Mutating a minibinder against a Mucilaginibacter DUF4890 protein

The target was a DUF4890 domain-containing protein from Mucilaginibacter.

Target sequence: MKKVLMMIAFIAGLGLFARAQEKAKATPALRAAKQTKVLAKQLNLTNSQITQVNAVLLEQGKGLDSLKALKGTNDKKEQHYAHKLIRDNAQSKLEAILTPDQKTKYTAFVDAQRERKMARKKIEPAPAPKN

Starting minibinder: SDFFDELFKSMMKSMLKYLEEQIIERVEELEEIEEEEEDDIESIVLAEDLIKDIIQLLKIKKFFKYLFYLFNLDDSN

The predicted pose of the binder on its target:
């Protein structure tokens, strides 16, 4: 009886794990929508800005996916450089959409996330020092 | 019997190993993103998704570890 219940619980747990893994890699459109939703909330974007921001982030996501598809056919330095170009281009376009007040809020949001990252690193065991 | 018990133990061990591998993969991905000096909305949202996935996988692993422990106690009796 107890072993049968444990086997049933394991099978149920496999089902929960399988549903959690059903997250196929999100499409560029889904990723852009999520990123846009976060920015819209943090920066109080207008409807016109939301449309423009989503278009920029969609273009970025498509570019990053195309670059990832080339992984293994070019060297790691080319991958890093191309990734930086895609991110910098998207950042420049985003800054052109935002008002000065919204840019200030964006910088504050990024800084707050960086502080949370640094606080988390203090809690975790330190990795070996970098060279 | 013993055959089904050993099959179940083997499946649980394999799943725990797979969960551990999945967690390590996401931790390594997170570390790569966080080594970069510049943060943007893409990296922030990606890091948040990775952290959420890691937490969920840890909960599932804890559940399976507890079941494995209970199953081995019952088997020992």
């Amino acid at each position: 009886m107890k072993k049968v219940l444990m086997m049933i619980a394991f099978i149920a747990g496999l089902g929960l794990f399988a549903r959690a893994q059903e997250k196929a890699k999100a499409t560029p459109a889904l990723r852009a929508a999520k990123q846009t939703k976060v920015l819209a909330k943090q920066l109080n974007l207008t409807n016109s800005q939301i449309t423009q921001v989503n278009a920029v982030l969609l273009e970025q996501g498509k570019g990053l996916d195309s670059l990832k598809a080339l992984k293994g056919t070019n060297d790691k330095k080319e991958q890093h450089y191309a990734h930086k170009l895609i991110r910098d281009n998207a950042q420049s376009k985003l800054e052109a959409i935002l008002t000065p007040d919204q840019k200030t809020k964006y910088t504050a949001f990024v800084d707050a996330q960086r502080e949370r990252k640094m606080a988390r690193k203090k809690i975790e065991p330190a990795p070996a020092p970098k060279n | 019997s013993d055959f089904f018990d050993e099959l179940f133990k083997s499946m649980m061990k394999s799943m725990l190993k797979y969960l551990e591998e999945q967690i390590i993969e996401r931790v390594e991905e997170l570390e790569e993103i966080e080594e970069e000096e510049e943060d943007d909305i893409e990296s922030i949202v990606l890091a948040e998704d990775l952290i959420k996935d890691i937490i969920q996988l840890l909960k599932i692993k804890k559940f399976f570890k507890y079941l494995f422990y209970l199953f081995n106690l019952d088997d020992s009796n």

Nothing here was measured: every structure and every outcome is a computed prediction.

Step 1. The binder received D39E and I44W. Its loop residue Asp39 had formed a salt bridge with target Lys117, while Ile44, in its second helix, lay against target Phe109, Val110 and Gln113. The calculation strongly disfavored the pair and gave no reliable complex. Tryptophan may have been too bulky for that site, though neither mutation was tested alone.

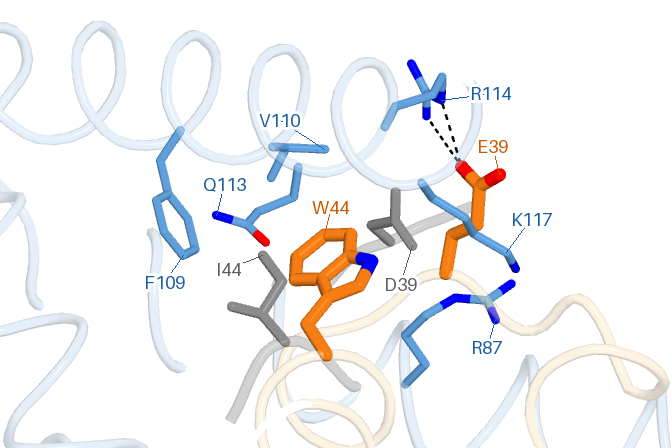
D39E and I44W near target Phe109, Val110 and Lys117, with old side chains gray, new ones orange and target residues blue. The close-ups each come from a single predicted structure, whose polar contacts are dashed; the discussion ignores those that don't recur across predictions.

Step 2. D53L and F71Y altered the starting design's second helix, where Asp53 grazed target Lys23 and Phe71 rested on target Lys3, Met6 and Met7. This variant outperformed the start in silico and was carried forward. Tyr71 kept the same partners, Leu53 met target Ala20, and binder Ile60 gained target Leu16. The longer hydrophobic contact was a plausible source of the gain.

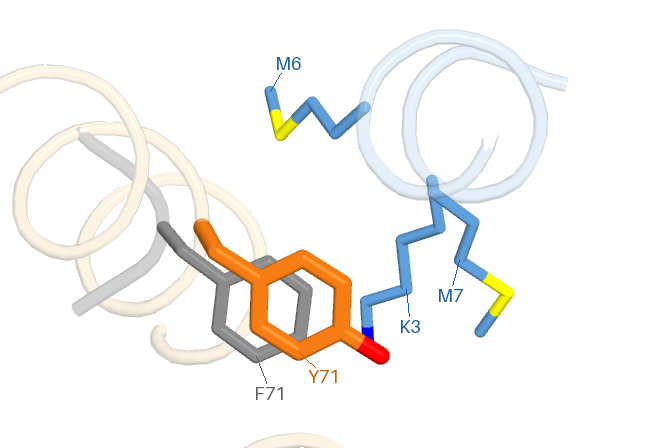
F71Y beside target Lys3, Met6 and Met7.

Step 3. Near the binder's C-terminus came D74E and D75V. Asp74 had only skimmed target Lys2, Lys3 and Met6, whereas Asp75 was salt-bridged to target Lys3. The calculation favored the pair, and both were kept. Glu74 lay along both lysines, while Val75 hardly reached Lys3. Glutamate's extra length may have made up for the lost bridge.

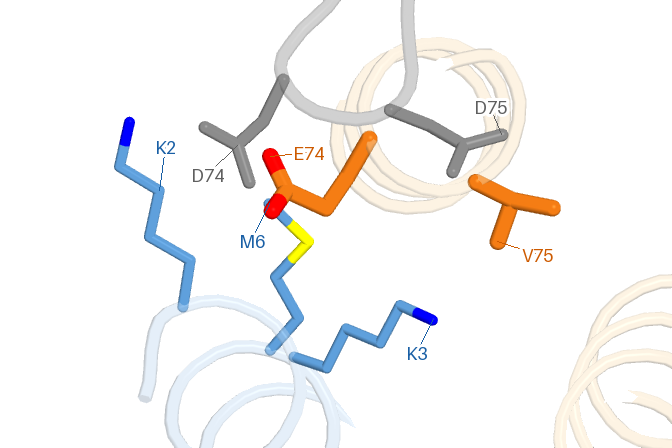
D74E and D75V with target Lys2, Lys3 and Met6.

Step 4. L19Y and F63Y put a tyrosine in each binder helix. Leu19 had leaned on target Phe17, and Phe63 on target Ala9 and Gly13. The variant underperformed badly in silico, with no trustworthy binding mode. Added bulk or polarity may have suited this nonpolar surface poorly.

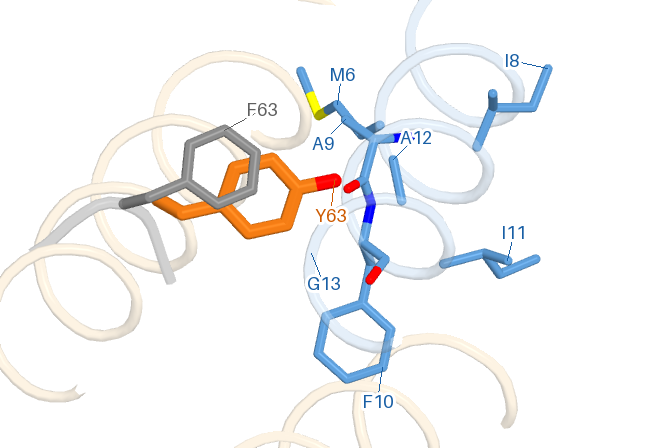
F63Y by the target segment around Ala9 and Gly13.

Step 5. F8S was paired with D39E. Phe8, in the binder's first helix, had covered target Met7 and Phe10, and Asp39 bridged to target Lys117. The pair was heavily disfavored, and the calculation could not place the binder with confidence. Losing the aromatic ring was a reasonable explanation, but D39E, shared with step 1, could not be cleared.

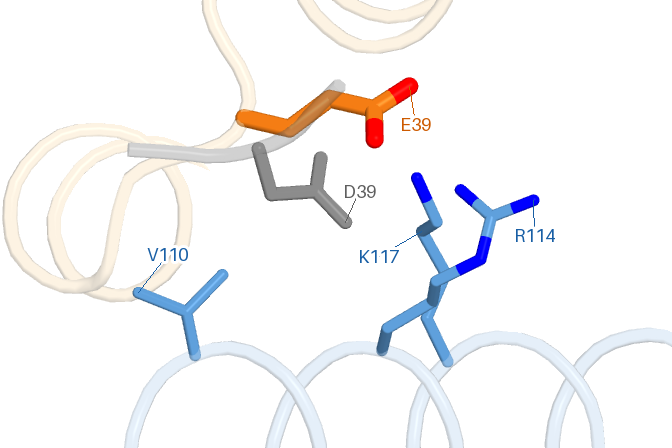
D39E near target Val110, Arg114 and Lys117.

Step 6. L19T alone shortened the first-helix leucine that touched target Phe17. It outperformed the best design so far in silico and was retained. Thr19 still met the same ring, so the contacts did not explain the gain. Taken with step 4, it hinted that a compact side chain fitted best here.

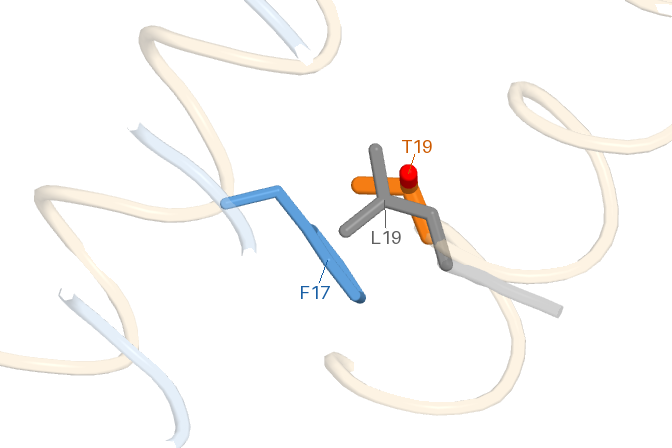
L19T next to target Phe17.

Step 7. L67M replaced a second-helix leucine seated among target Met6, Ala9 and Phe10. The calculation disfavored it, so leucine stayed. Met67 lost Phe10, although binder Met11 picked up that ring and binder Tyr71 reached target Met7. Branched leucine probably filled the site better than flexible methionine.

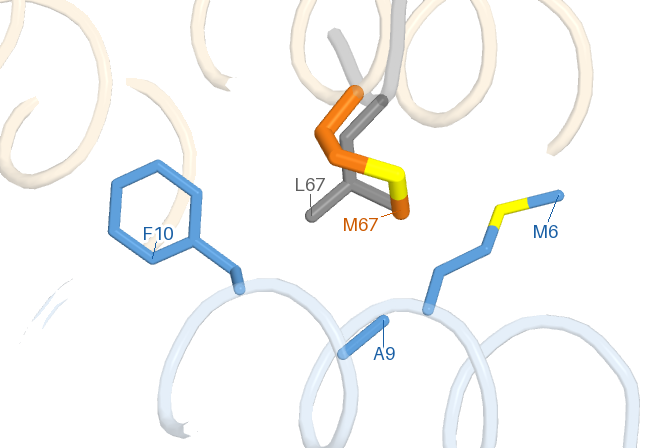
L67M among target Met6, Ala9 and Phe10.

Step 8. E42A and L70K fell at opposite ends of the second helix. Glu42 had contacted target Gln35, Gln60 and Leu64, and Leu70 target Met6. The calculation was indifferent, and neither was kept. Ala42 only brushed the glutamines, Lys70 still lay on Met6, and binder Glu32 gained a salt bridge to target Lys71. Neither original side chain seemed essential.

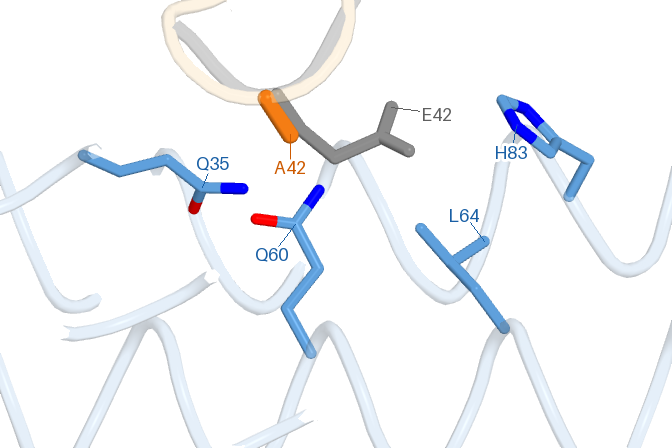
E42A with target Gln35, Gln60 and Leu64.

Step 9. D39V and I41V came next. Binder Asp39 had paired with target Lys117, while Ile41 nestled among target Gln35, Val38, Leu39 and Leu57, with a backbone hydrogen bond to target Tyr106. The variant drew level in silico and was set aside. Val41 preserved those contacts, Val39 met target Val110 and Arg114, and binder Asp49 stopped packing against target Lys34. New packing may have offset the missing salt bridge.

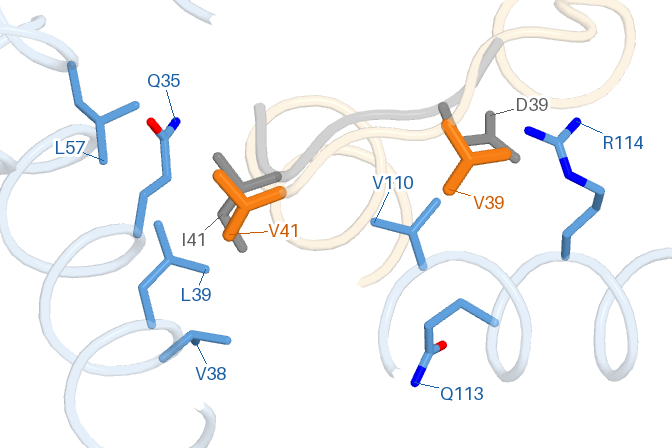
D39V and I41V near target Val38, Leu39, Leu57, Val110 and Arg114.

Step 10. F4M and E34A changed both ends of the first helix. Phe4 had touched target Met7; Glu34 had a salt bridge to target Arg120 and backbone hydrogen bonds with target Lys117 and Lys121. The calculation sharply disfavored the pair, leaving no dependable complex. Removing an acid from this basic patch may have been costly, as may losing the ring.

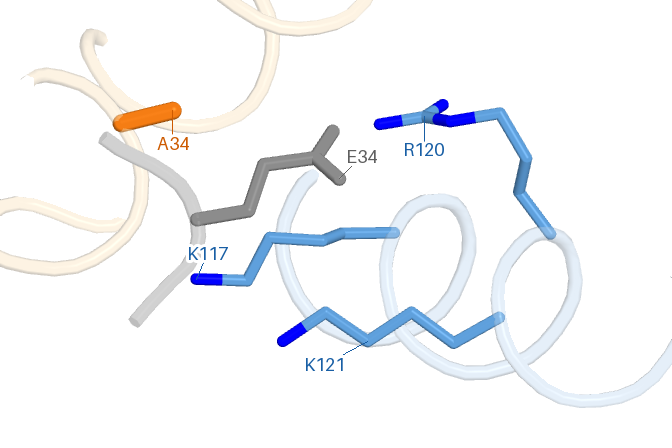
E34A beside target Lys117, Arg120 and Lys121.

Step 11. I41R and F64E introduced charges into the second helix. Ile41 had occupied the pocket around target Val38, Leu39 and Leu57, and Phe64 lay across target Phe10, Gly13 and Leu14. The variant underperformed by a wide margin in silico and had no convincing docked arrangement. Burying a charge at either nonpolar site was the likely cost.

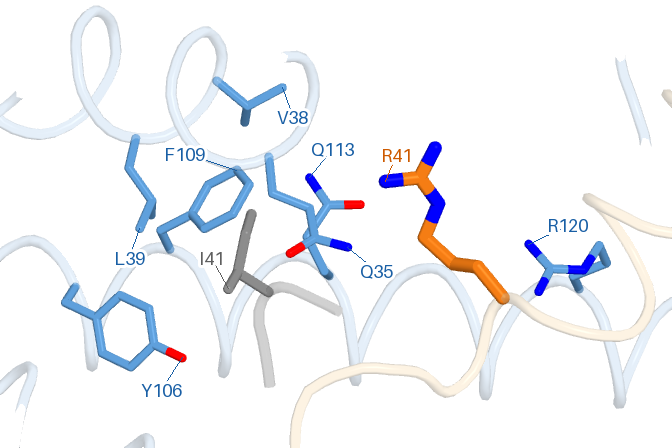
I41R among target Val38, Leu39, Tyr106 and Phe109.

Step 12. Q22N trimmed a first-helix glutamine that rested on target Phe17 and hydrogen-bonded to target Gln21. The computed result was essentially unchanged, and glutamine stayed. Asn22 kept the ring contact but lost the hydrogen bond, while binder Glu32 paired with target Lys71. That hydrogen bond appeared minor or replaceable.

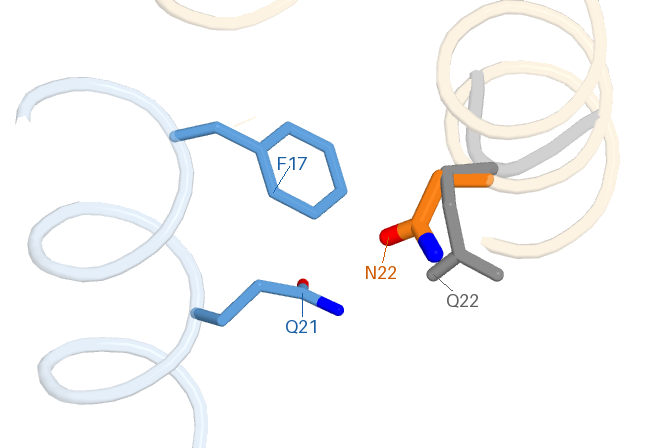
Q22N with target Phe17 and Gln21.

Step 13. E32K and E35L replaced two acids late in the first helix, which had lightly touched target Lys71 and Lys121, respectively. The calculation strongly disfavored them, and no credible complex emerged. Such faint contacts did not explain this; making the binder less negative may have reduced its predicted attraction to a lysine-rich target.

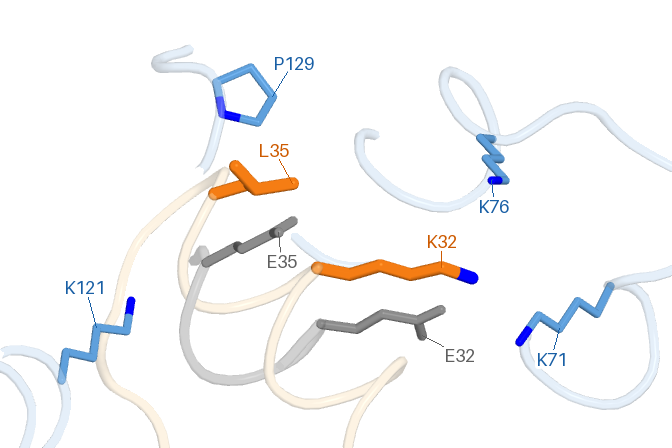
E32K and E35L near target Lys71 and Lys121.

Step 14. L70F and Y71F altered neighboring binder residues, both touching target Met6, with Tyr71 also on target Lys3. The variant tied with the best design so far in silico and was not adopted. Phe70 scarcely reached Met6, Phe71 held both partners, and binder Phe8 and Met11 gained target Met6 and Phe10, respectively. The hydroxyl added in step 2 therefore seemed dispensable.

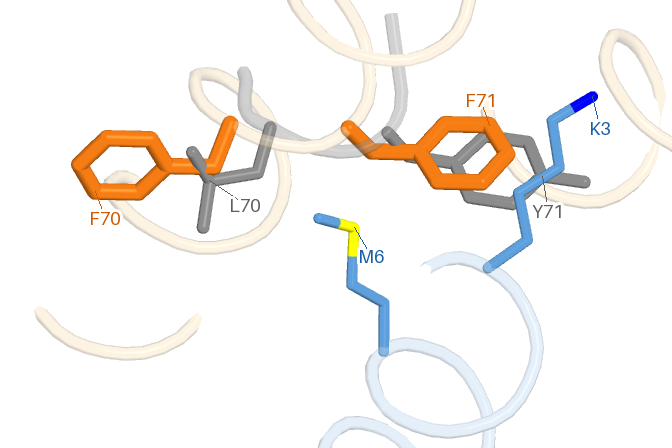
L70F and Y71F beside target Lys3 and Met6.

Step 15. E36D in the loop accompanied E48Q in the second helix. Glu36 had made glancing contact with target His80, Arg87 and Lys117, and Glu48 with target Gln113. The pair greatly underperformed in silico, with no well-defined complex. The contacts offered little explanation, though shorter reach or lost negative charge could have mattered.

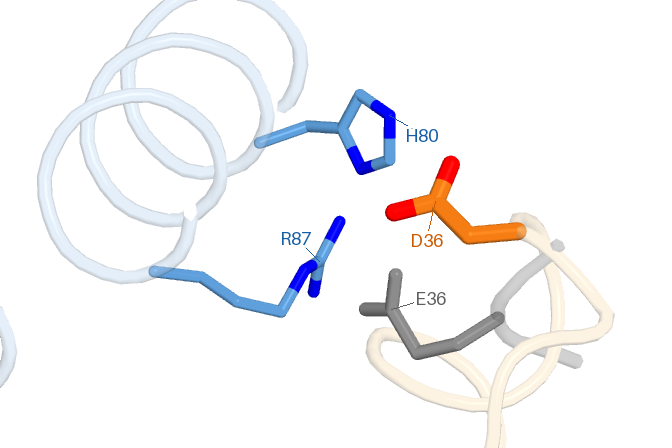
E36D near target His80 and Arg87.

Step 16. E48D and E74D shortened two second-helix acids. Glu48 had brushed target Gln113, and Glu74 lay along target Lys2 and Lys3. The calculation disfavored the pair. Asp48 had no steady partner, and Asp74 traded target Lys3 for Met6. With charge unchanged, reach probably mattered at one or both positions, in keeping with step 3.

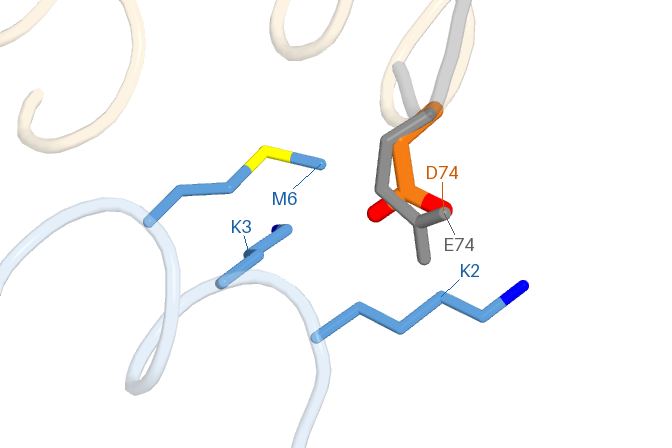
E74D with target Lys2, Lys3 and Met6.

Step 17. Q22S was combined with E42Y. Binder Gln22 had engaged target Phe17 and Gln21, and binder Glu42 target Gln35, Gln60 and Leu64. The pair outperformed the best design so far in silico and was carried forward. Ser22 kept only the Gln21 hydrogen bond, and Tyr42 retained glutamate's partners. Elsewhere, binder Met11, Arg26 and Glu32 gained target Phe10, Ala24 and Lys71, respectively. The tyrosine ring may have covered Leu64 better, but its share was not isolated.

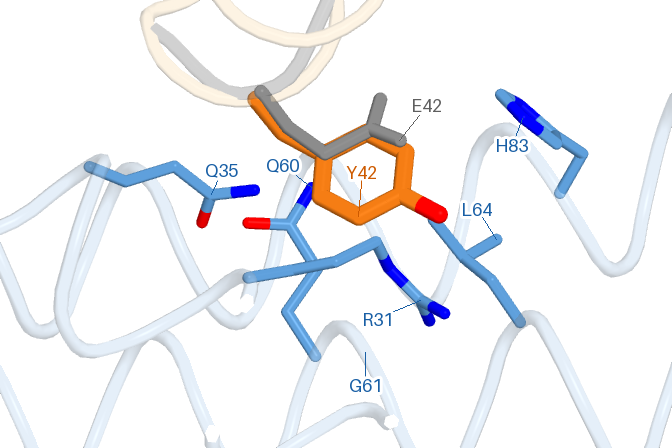
E42Y among target Gln35, Gln60 and Leu64.

Step 18. E34D and E38Y changed the first helix's end and the loop. Glu34 had bridged to target Arg120; Glu38 bridged to target Arg87 but sat near the like-charged target Asp88. The calculation showed no real preference, and neither was kept. Asp34 held its bridge, Tyr38 lay on target His83 and Arg87, and binder Tyr42 and Ser43 also reached Arg87. Binder Asp40 lost target Gln60 and Arg87, and binder Ile41 lost target Phe109, so gains and losses perhaps cancelled.

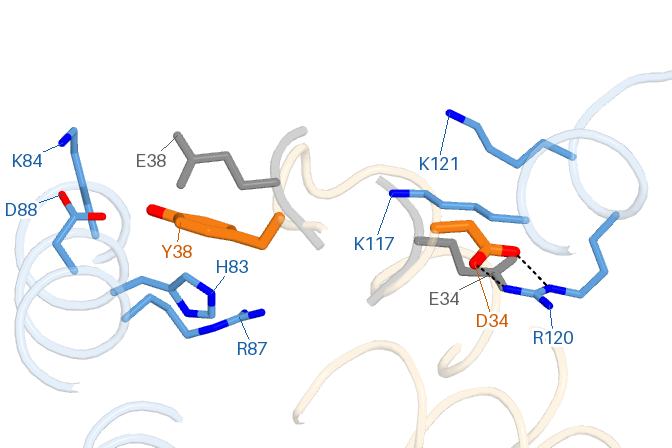
E34D and E38Y near target His83, Arg87, Asp88 and Arg120.

The best design overall came from step 17. It carried L19T, Q22S, E42Y, D53L, F71Y, D74E and D75V, far outperformed the start in silico, and had a confidently predicted interface.

Final sequence: SDFFDELFKSMMKSMLKYTEESIIERVEELEEIEEEEEDDIYSIVLAEDLIKLIIQLLKIKKFFKYLFYLYNLEVSN

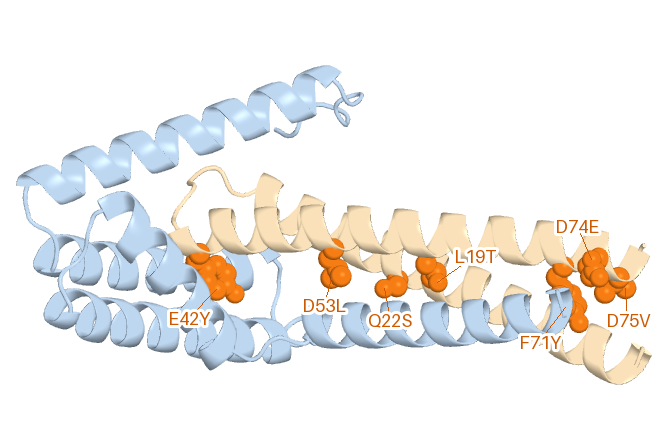
The final complex, with the target pale blue, the binder pale orange and the mutated side chains as orange spheres.

The predictions favored a hydrophobic face along the target's N-terminal helix, from Met6 to Ala24. Binder Phe4, Phe8, Met15, Leu53, Ile60, Phe63, Phe64 and Leu67 supplied much of it, with leucine preferred to methionine at 67, a compact threonine at 19 and an aromatic ring at 71. A second patch used branched aliphatic residues at binder positions 41 and 44, with tyrosine fitting at 42.

Around these patches, the predictions favored acids facing the target's lysines and arginines: binder Glu32, Glu36, either acid at 34, and full-length glutamates at 48 and 74. Binder positions 22, 38 and 70 were more permissive. Mostly on the evidence of paired mutations, the changes to avoid were charging the hydrophobic patches, stripping their aromatic rings, enlarging binder residues 19, 44 or 63, and removing acids from the helix ends flanking the loop.